The target is an acyltransferase from Actinomycetes, or possibly one domain of it. Its sequence is: MFCTCSHAIGSESQRAGPATVQSIVVGDGAWVGARSILMPGSVVGTGTIVAAGSVVTGVCSANSLYAGVPARWVRDL

The site lies across several strands and their neighboring loops, combining nonpolar side chains with a few charged ones. The binder is an antibody Fv with a heavy chain (HC) and a light chain (LC), and it starts as: VH: EVKLEESGGGLVQPGGSMKLSCVASGFTFSKLQMNWVRQSPEKGLEWVAEIAPKKRNYGTHYAESVKGRFTISRDDSKSSVYLQMNNLRPEDTGIYYCTRLTRIGFDYWGQGTLVTVSA VL: DIVLTQSPASLAVSLGQRATISCRASESLTVGGYKFLNWFQQKPGQPPKLLIYSGSKLASGVPARFSGSGSGTDFSLNIHPMEEDDIAMYFCQQDYQPLRTFGGGTKLEIK

This is the structural model for those sequences.
């Protein structure tokens, strides 16, 4: 299963294919910073920003900034 | 009216311990992340620690300079946030502010409590 | 950690003129149309007071003579016209990376 957002996927985003046990979901209007990694099963909520150089391993709630390795909530937008 | 009132500062010798308290009123304390920020003439403003609300599982984070020595905690029933400071060093001297985090940032700060670590 | 470098360290401005304070970040603070740079004012004996958030938005109760501008790594706080009430320390602060950091401050005085 593939989920993409045309405005939000950064230059190094990864798309999970049907052969993986878990998908990657990127909500509408999300922004994934350069050199970020989205692990299988990750969710980036609608309107959320993932800061450059982050590793997302779980669910990022909507309308928020997430950053770090592993990415964590930083603030609401 | 939003209020944040810090207490518990004072003079302590190096290696000593101290616990700061901050009592909040005028907003829904249990829904907001709380933070400690300190200020000294030598280092200016330094973020020290944060504690998330229940919604984010009370997650805590610390500045590298205090990790392992300081512990932030909260009691939502008392609308209070605390900072336990152990193995204090002279460089921990400063005014310690309690501040809340909202969508716009650190939009309200207490008056601060002075911590002096001196031999 | 993101380093914020303020300049100048001290600034004297005549009443009614423009004061400009700069903040340079060690990495870009502009992502997805958002600017993760805030400005604080601190008067003697008082805690910091939020002036500007998100690069350019005024906090509640802040006079319109304060404005913020910039993007990427370079941001400015402008005060025009300068008033006596504006004598204070000014700090920039970033909330892009989890370990929030502050600039070193700029002392603003009347010339």
């Amino acid at each position: 299963m593939f989920c993409t957002c045309s405005h939000a996927i950064g230059s190094e985003s990864q798309r999970a294919g049907p052969a993986t046990v878990q998908s990657i979901v990127v909500g509408d209007g999300a922004w994934v910073g350069a050199r970020s990694i989205l692990m299988p099963g990750s969710v980036v909520g609608t309107g959320t920003i993932v800061a450059a150089g982050s590793v997302v391993t779980g669910v990022c709630s909507a309308n928020s900034l997430y950053a770090g390795v592993p990415a964590r909530w930083v603030r609401d937008l | 009216e939003v209020k944040l009132e810090e207490s518990g500062g004072g003079l302590v010798q190096p290696g000593g311990s101290m616990k700061l308290s901050c009592v909040a009123s005028g907003f829904t304390f249990s829904k907001l992340q709380m933070n400690w920020v300190r200020q000294s003439p030598e280092k200016g403003l330094e973020w020290v620690a944060e504690i998330a609300p229940k919604k984010r599982n009370y997650g805590t984070h610390y500045a590298e300079s205090v990790k392992g020595r300081f512990t932030i905690s909260r009691d939502d029933s008392k609308s209070s946030v605390y900072l336990q400071m152990n193995n204090l060093r002279p460089e921990d001297t400063g005014i310690y502010y309690c501040t809340r985090l909202t969508r716009i940032g650190f939009d309200y700060w207490g008056q601060g409590t002075l911590v002096t670590v001196s031999a | 950690d993101i380093v914020l470098t303020q300049s100048p360290a001290s600034l004297a401005v005549s009443l009614g003129q423009r004061a400009t304070i700069s903040c340079r970040a060690s990495e870009s603070l502009t992502v997805g149309g958002y600017k993760f740079l805030n400005w604080f004012q601190q008067k003697p004996g008082q805690p910091p007071k939020l002036l500007i958030y998100s690069g350019s938005k005024l906090a509640s109760g802040v006079p319109a003579r304060f404005s913020g501008s910039g993007s990427g790594t370079d941001f400015s706080l402008n005060i025009h016209p300068m008033e006596e009430d504006d004598i204070a320390m000014y700090f920039c602060q970033q909330d892009y990376q989890p370990l929030r950091t502050f600039g070193g401050g700029t002392k603003l005085e009347i010339k």

Numbering is sequential along each chain. Binder residues always carry HC or LC, and residues without a prefix, such as R75, belong to the target. All structures and outcomes here, however plausible, are computed rather than measured. Each candidate is made from the best design so far, called the parent.

Candidate 1 makes the changes HC R56H and LC R100W. In the parent, HC R56 rests against W73, and LC R100 hydrogen-bonds to the V74 backbone. Which bin does the prediction fall into: stronger binder, weaker binder, or no change?

Result: Essentially no change, so the parent stays. HC H56 adds a hydrogen bond to W73, while LC W100 trades its predecessor's bond for simple contact with V74. These and nearby gains and losses may cancel.

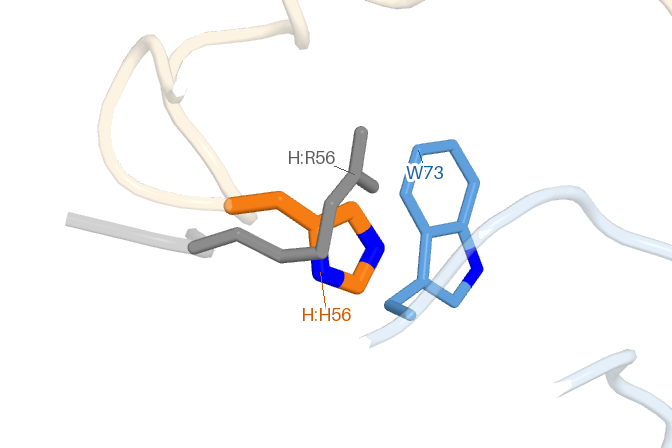
HC R56H is shown beside W73, with the old side chain gray, the new one orange and the target blue. Each close-up shows one of several predicted models, with close polar atoms joined by dashes; the text follows the consensus of the predictions, so the two can differ.

Candidate 2 combines HC R56H and LC R100W with LC Y34R and LC D95L. The first two positions meet W73 and V74, LC Y34 touches I49 and L77, and LC D95 forms a salt bridge with R75. For predicted binding, is this an upgrade or a downgrade?

Result: An upgrade, and all four changes carry forward. LC R34 keeps the tyrosine's partners. LC L95 lies against R75 and hydrogen-bonds to it through its own backbone, and LC W100 also reaches R75. Comparison with candidate 1 points to the added pair, without separating them. Leucine may suit the hydrocarbon stem of R75.

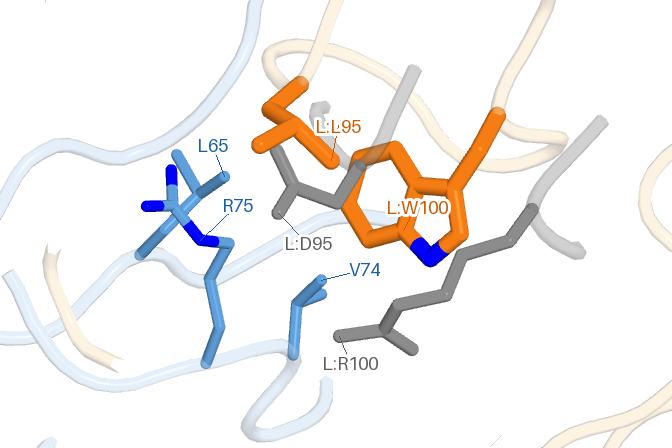
LC D95L and LC R100W appear with target L65, V74 and R75.

Candidate 3 carries HC P53V and LC G32F. HC P53 sits against W73, while LC G32 only grazes W31. Is the pair tolerated without loss of predicted affinity?

Result: No, predicted affinity drops sharply, and the parent stays. LC F32 reaches G29 and W31, but HC V53 has no lasting hold on the target. Losing the proline's contact may matter, as may altering loop shape by replacing a rigid proline and a flexible glycine.

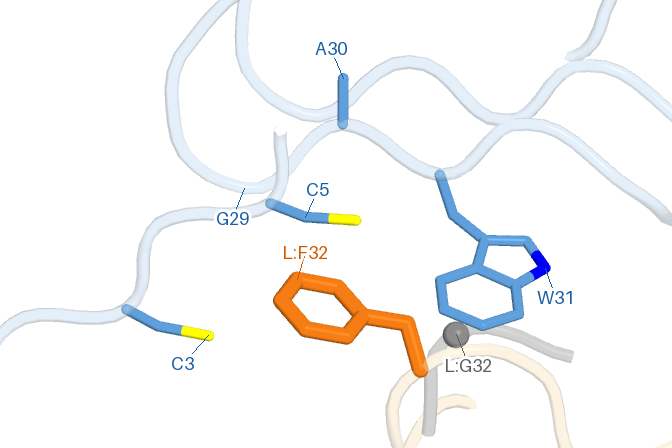
LC G32F is drawn near target G29, A30 and W31.

Candidate 4 introduces HC H56Y, HC R103W, LC Y96H and LC W100I. HC H56 bonds to W73, and HC R103 runs along R75, D76 and L77. LC Y96 meets A51, A52 and L65, and LC W100 touches V74 and R75. Is the candidate expected to outperform the parent at binding?

Result: No, it underperforms badly and is dropped. It cannot be placed reliably on the target, so no contacts explain which change is responsible.

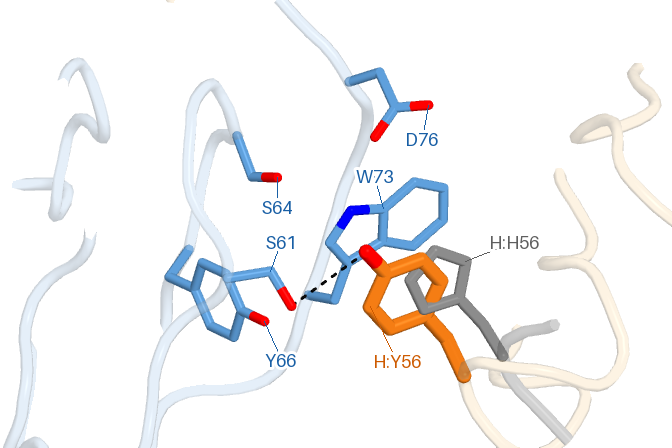
HC H56Y is shown with target Y66, W73 and D76.

Candidate 5 has HC L101Y, HC G105N, LC G32L and LC L95K. HC L101 and LC L95 both lie against R75, which HC G105 just brushes, and LC G32 skims W31. Can it out-bind the parent in the prediction?

Result: No, it falls far short and is set aside. The binder shifts, HC E50 switches its salt bridge from R72 to R75, and LC K95 meets L77 instead of R75. HC Y101 bonds to the D76 backbone, LC L32 touches G29 and W31, and HC N105 finds no stable partner. Lysine near a positive arginine, or bulk in place of the glycines, may drive the shift.

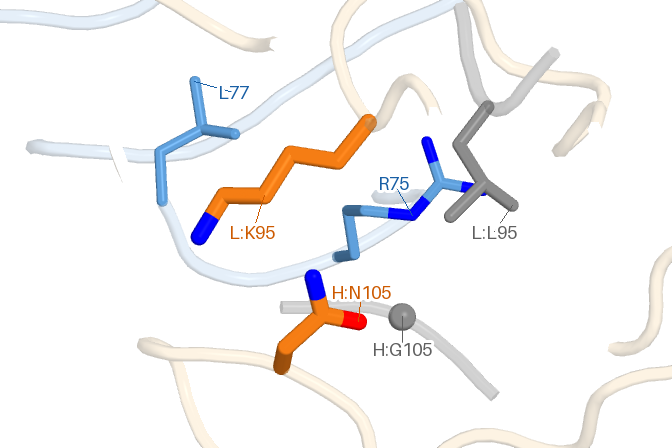
LC L95K and HC G105N appear with target R75 and L77.

Candidate 6 pairs HC Q33K with HC L101E. HC Q33 makes only faint contact with W73 and V74, and HC L101 leans on R75. Does the prediction sort it as a stronger binder, a weaker binder, or no change?

Result: A stronger predicted binder, and the new parent. HC E101 forms a salt bridge with R75. HC K33 lies along W73 and hydrogen-bonds to the V74 backbone, although its charge sits near R72 and R75. The new bonds plausibly outweigh that repulsion, but neither change is tested alone.

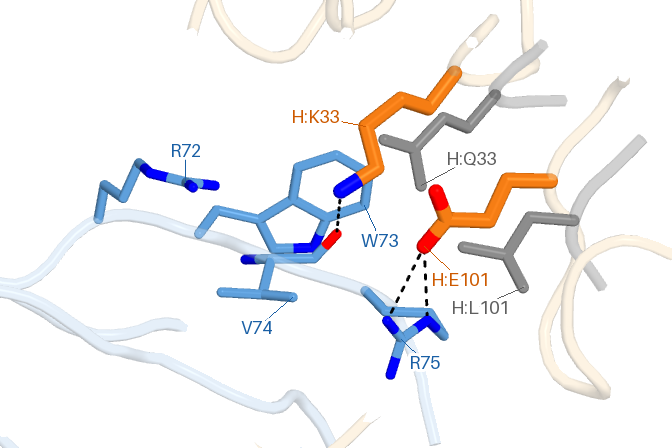
HC Q33K and HC L101E are drawn with target R72, W73, V74 and R75.

Candidate 7 makes LC G32D and LC L95E. LC G32 lies at the edge of W31, and LC L95 holds R75 through packing and a backbone hydrogen bond. Is the modelled binding an upgrade or a downgrade?

Result: A large downgrade, so the parent stays. LC D32 contacts W31, and LC E95 keeps the leucine's interactions while adding a salt bridge to R75. The contacts do not explain the loss. Stripping water from the new charges, or losing the glycine, may be costly.

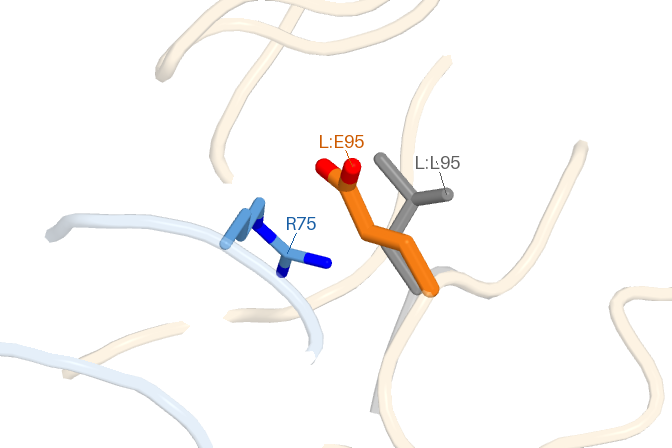
LC L95E is shown beside target R75.

Candidate 8 carries HC P53Y and LC F36Y. HC P53 touches W73, and LC F36 rests on I49 and L77. Are the two tyrosines tolerated without loss of computed affinity?

Result: No, computed affinity is lost, and neither is kept. HC Y53 still meets W73, but LC Y36 retains only I49. A hydroxyl may fit this nonpolar patch poorly, though the proline replacement could also contribute.

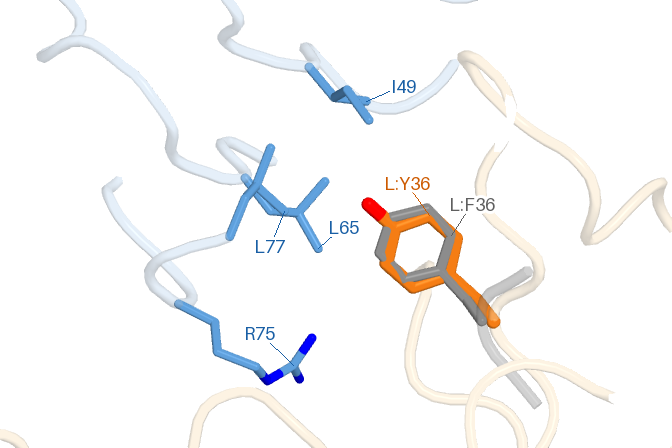
LC F36Y appears among target I49, L65, R75 and L77.

Candidate 9 introduces LC V31A, LC A59E, LC Y96L and LC W100M. LC V31 touches W31, LC A59 has no regular target partner, and LC W100 touches V74. LC Y96 covers A51 and L65 and bonds to the A52 backbone. Is it predicted to outperform the parent at binding?

Result: Yes, it outperforms and becomes the parent. LC A31 keeps W31, and LC L96 keeps A51 and L65 without the hydrogen bond. LC M100 merely brushes R75, LC E59 makes no lasting contact, and LC F36 gains L65. Smaller side chains may let the light chain settle better, though no single change can take the credit.

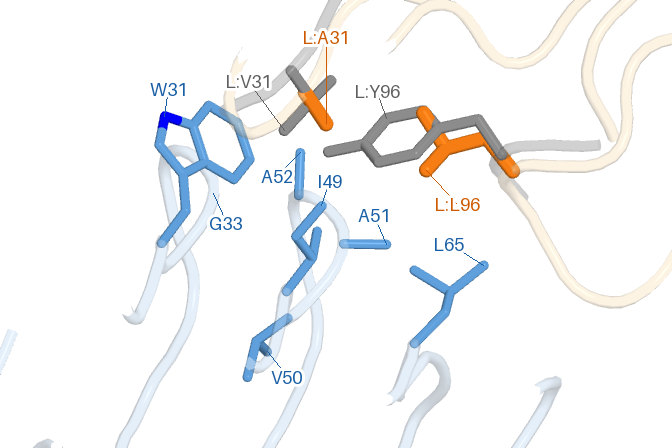
LC Y96L and LC V31A are shown with target W31, I49, A51, A52 and L65.

Candidate 10 has HC H56E and LC A31S. Both old residues lie against tryptophans, HC H56 on W73 and LC A31 on W31. Can it be expected to out-bind the parent?

Result: No, it falls far short, and the parent stays. HC E56 still touches W73, LC S31 hydrogen-bonds to W31, and HC K55 gains a salt bridge with D76, but LC L96 loses L65. The added polar bonds may be a poor exchange for nonpolar packing.

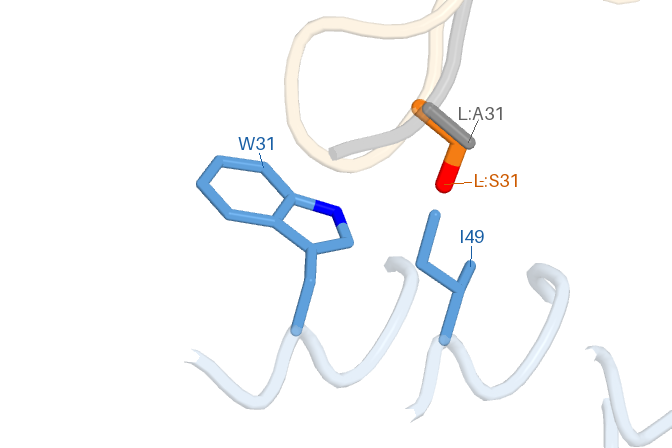
LC A31S is drawn with target W31 and I49.

Candidate 11 pairs LC T30D with LC R34I. LC T30 hardly reaches W31, while LC R34 lies across I49 and L77. Which bin fits the prediction: stronger binder, weaker binder, or no change?

Result: No appreciable change, so the parent is retained. LC D30 remains marginal, and LC I34 keeps L77 but not I49. Both positions may have some latitude, unless opposing effects cancel.

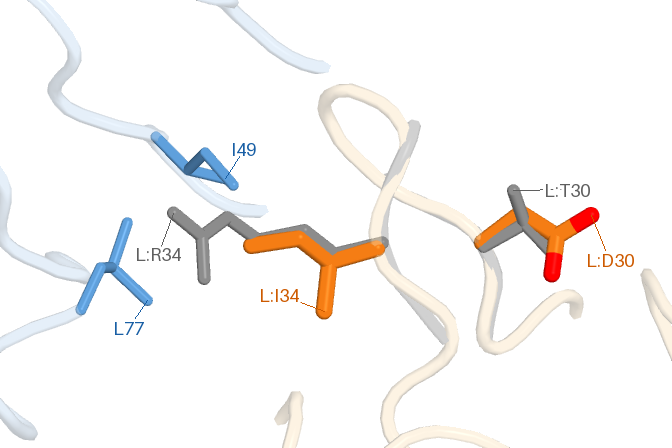
LC R34I and LC T30D appear with target I49 and L77.

Candidate 12 makes HC E101L, LC R34Y, LC L95T and LC P98L. HC E101 forms a salt bridge with R75, which LC L95 also holds. LC R34 touches I49 and L77, and LC P98 touches A67 and R72. For computed binding, is this an upgrade or a downgrade?

Result: A steep downgrade, and nothing carries forward. LC Y34 keeps the same partners, LC T95 hydrogen-bonds to R75, and LC L98 trades R72 for V74. HC L101 touches R75 but cannot pair with its charge, and HC E50 loses its bridge to R72. Losing these salt bridges is a likely contributor.

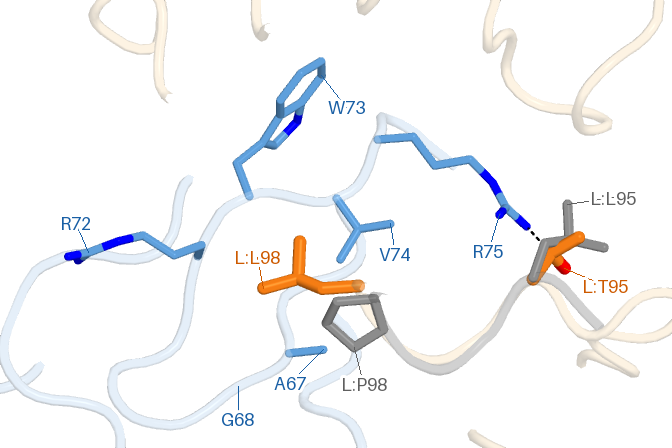
LC P98L and LC L95T are shown with target A67, R72, V74 and R75.

Candidate 13 carries LC G32F and LC L96Y. LC G32 skims W31 and I49, and LC L96 sits on A51 and L65. Are these changes tolerated without loss of modelled affinity?

Result: No, modelled affinity falls greatly, and the parent stays. LC F32 contacts G29 and W31, and LC Y96 restores the bond to the A52 backbone, so the contacts alone do not explain it. LC G32F also appears in candidate 3, which casts suspicion on it without isolating it.

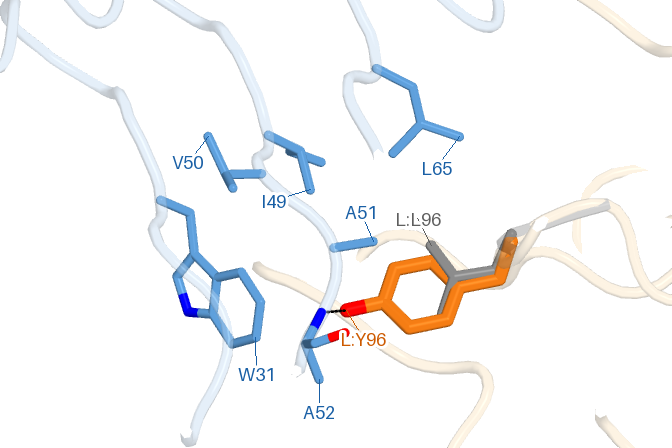
LC L96Y is drawn near target A51, A52 and L65.

Candidate 14 introduces HC K33D, LC A31I, LC L95T and LC P98V. HC K33 engages W73 and the V74 backbone, close to the like charge of R72. LC A31 meets W31, LC L95 holds R75, and LC P98 touches A67 and R72. Does it outperform the parent in predicted binding?

Result: No, it underperforms by a wide margin and is dropped. HC D33 lacks the V74 bond, and LC T95 scarcely reaches R75. LC I31 adds I49, and LC V98 moves to V74 and R75. The binder shifts, with HC E50 and HC H61 giving up their bonds to R72, which may account for much of the loss.

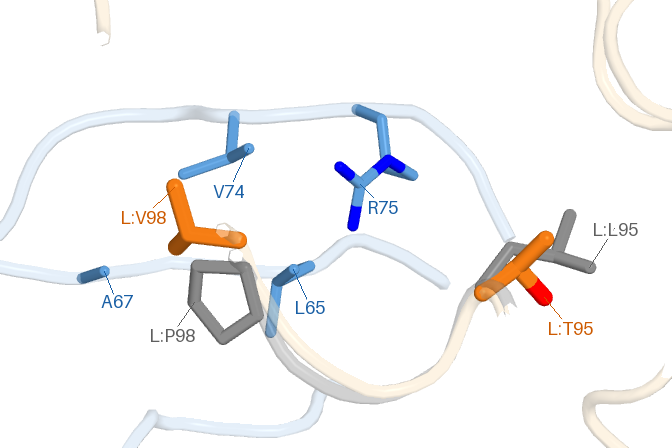
LC P98V and LC L95T appear with target L65, A67, V74 and R75, with the old binder laid onto the new pose.

Candidate 15 has LC G32A and LC L96N. LC G32 lightly brushes W31 and I49, and LC L96 covers A51 and L65. Can it out-bind the parent, as modelled?

Result: No, it falls far short and is set aside. LC A32 makes fuller contact with W31 and I49, but LC N96 nearly loses A51 and L65, and LC Q97 loses its bond to the A52 backbone. A polar amide probably suits this nonpolar patch poorly, and the missing glycine may matter too.

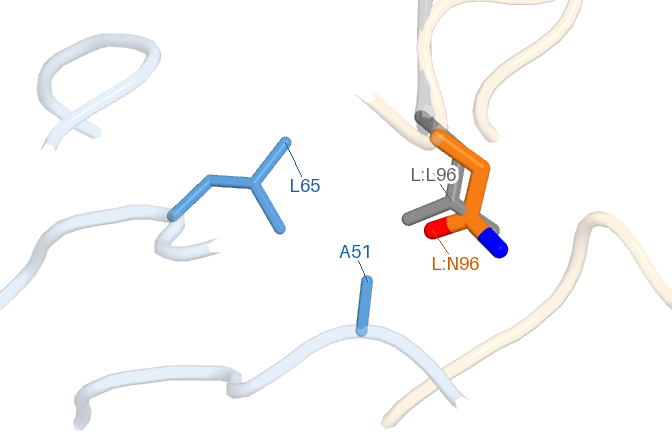
LC L96N is shown beside target A51 and L65.

Candidate 16 makes HC R103E, LC F36G, LC L96F and LC P98S. HC R103 touches D76 and L77, and LC F36 spans I49, L65 and L77. LC L96 meets A51 and L65, and LC P98 meets A67 and R72. Is it predicted to be a stronger binder, a weaker binder, or unchanged?

Result: A much weaker predicted binder, so the parent stays. No dependable bound arrangement emerges. Removing the LC F36 ring and placing an acid near D76 are possible causes, but there are no contacts to check them against.

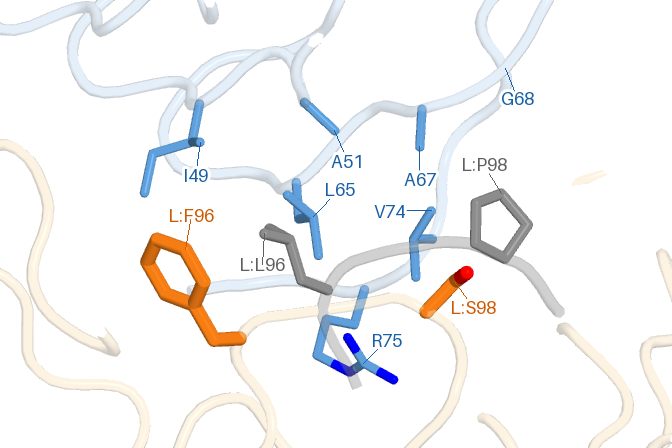
LC P98S and LC L96F are drawn with target A51, L65, A67 and V74.

The best design overall is candidate 9, which is predicted to bind far better than the start and has a confidently modelled interface. It carries HC Q33K, HC R56H and HC L101E, together with LC V31A, LC Y34R, LC A59E, LC D95L, LC Y96L and LC R100M. Its sequence is: VH: EVKLEESGGGLVQPGGSMKLSCVASGFTFSKLKMNWVRQSPEKGLEWVAEIAPKKHNYGTHYAESVKGRFTISRDDSKSSVYLQMNNLRPEDTGIYYCTRETRIGFDYWGQGTLVTVSA VL: DIVLTQSPASLAVSLGQRATISCRASESLTAGGRKFLNWFQQKPGQPPKLLIYSGSKLESGVPARFSGSGSGTDFSLNIHPMEEDDIAMYFCQQLLQPLMTFGGGTKLEIK

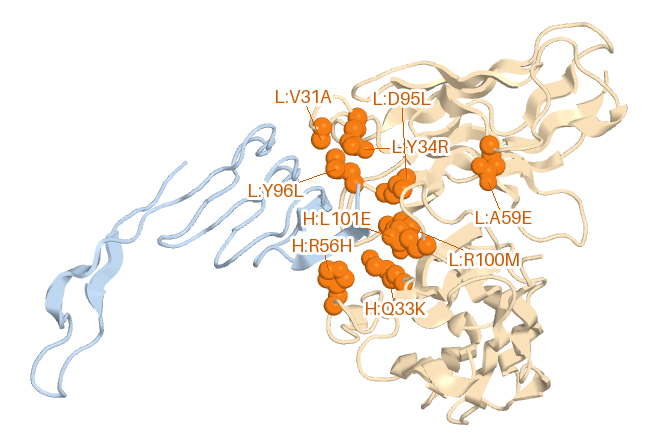
The whole final complex shows the target in pale blue and the binder in pale orange, with side chains that differ from the start as orange spheres.

Along the target strand from R72 to R75, the predictions favor an acidic partner for each arginine: HC E50 for R72, supported by HC H61, and HC E101 for R75. Between them, HC K33 bonds to the V74 backbone and joins HC P53 and HC H56 around W73. Leucine at LC 95 lies against R75, proline at LC 98 meets A67 and R72, and HC R103 covers D76 and L77.

On the nonpolar surface beside that strand, the predictions favor nonpolar side chains of fitting size: alanine at LC 31 against W31, phenylalanine at LC 36 across I49, L65 and L77, and leucine at LC 96 on A51 and L65. LC 30 and LC 34 appear more permissive.

The predictions disfavor candidates that replace LC G32, HC P53 or LC P98, or that put polar residues in place of LC A31, LC L95 or LC L96. Those changes always come with others, so each warning is an inference. Above all, the predictions favor preserving nonpolar fit and the hold on both arginines over adding a hydrogen bond or salt bridge wherever one can form.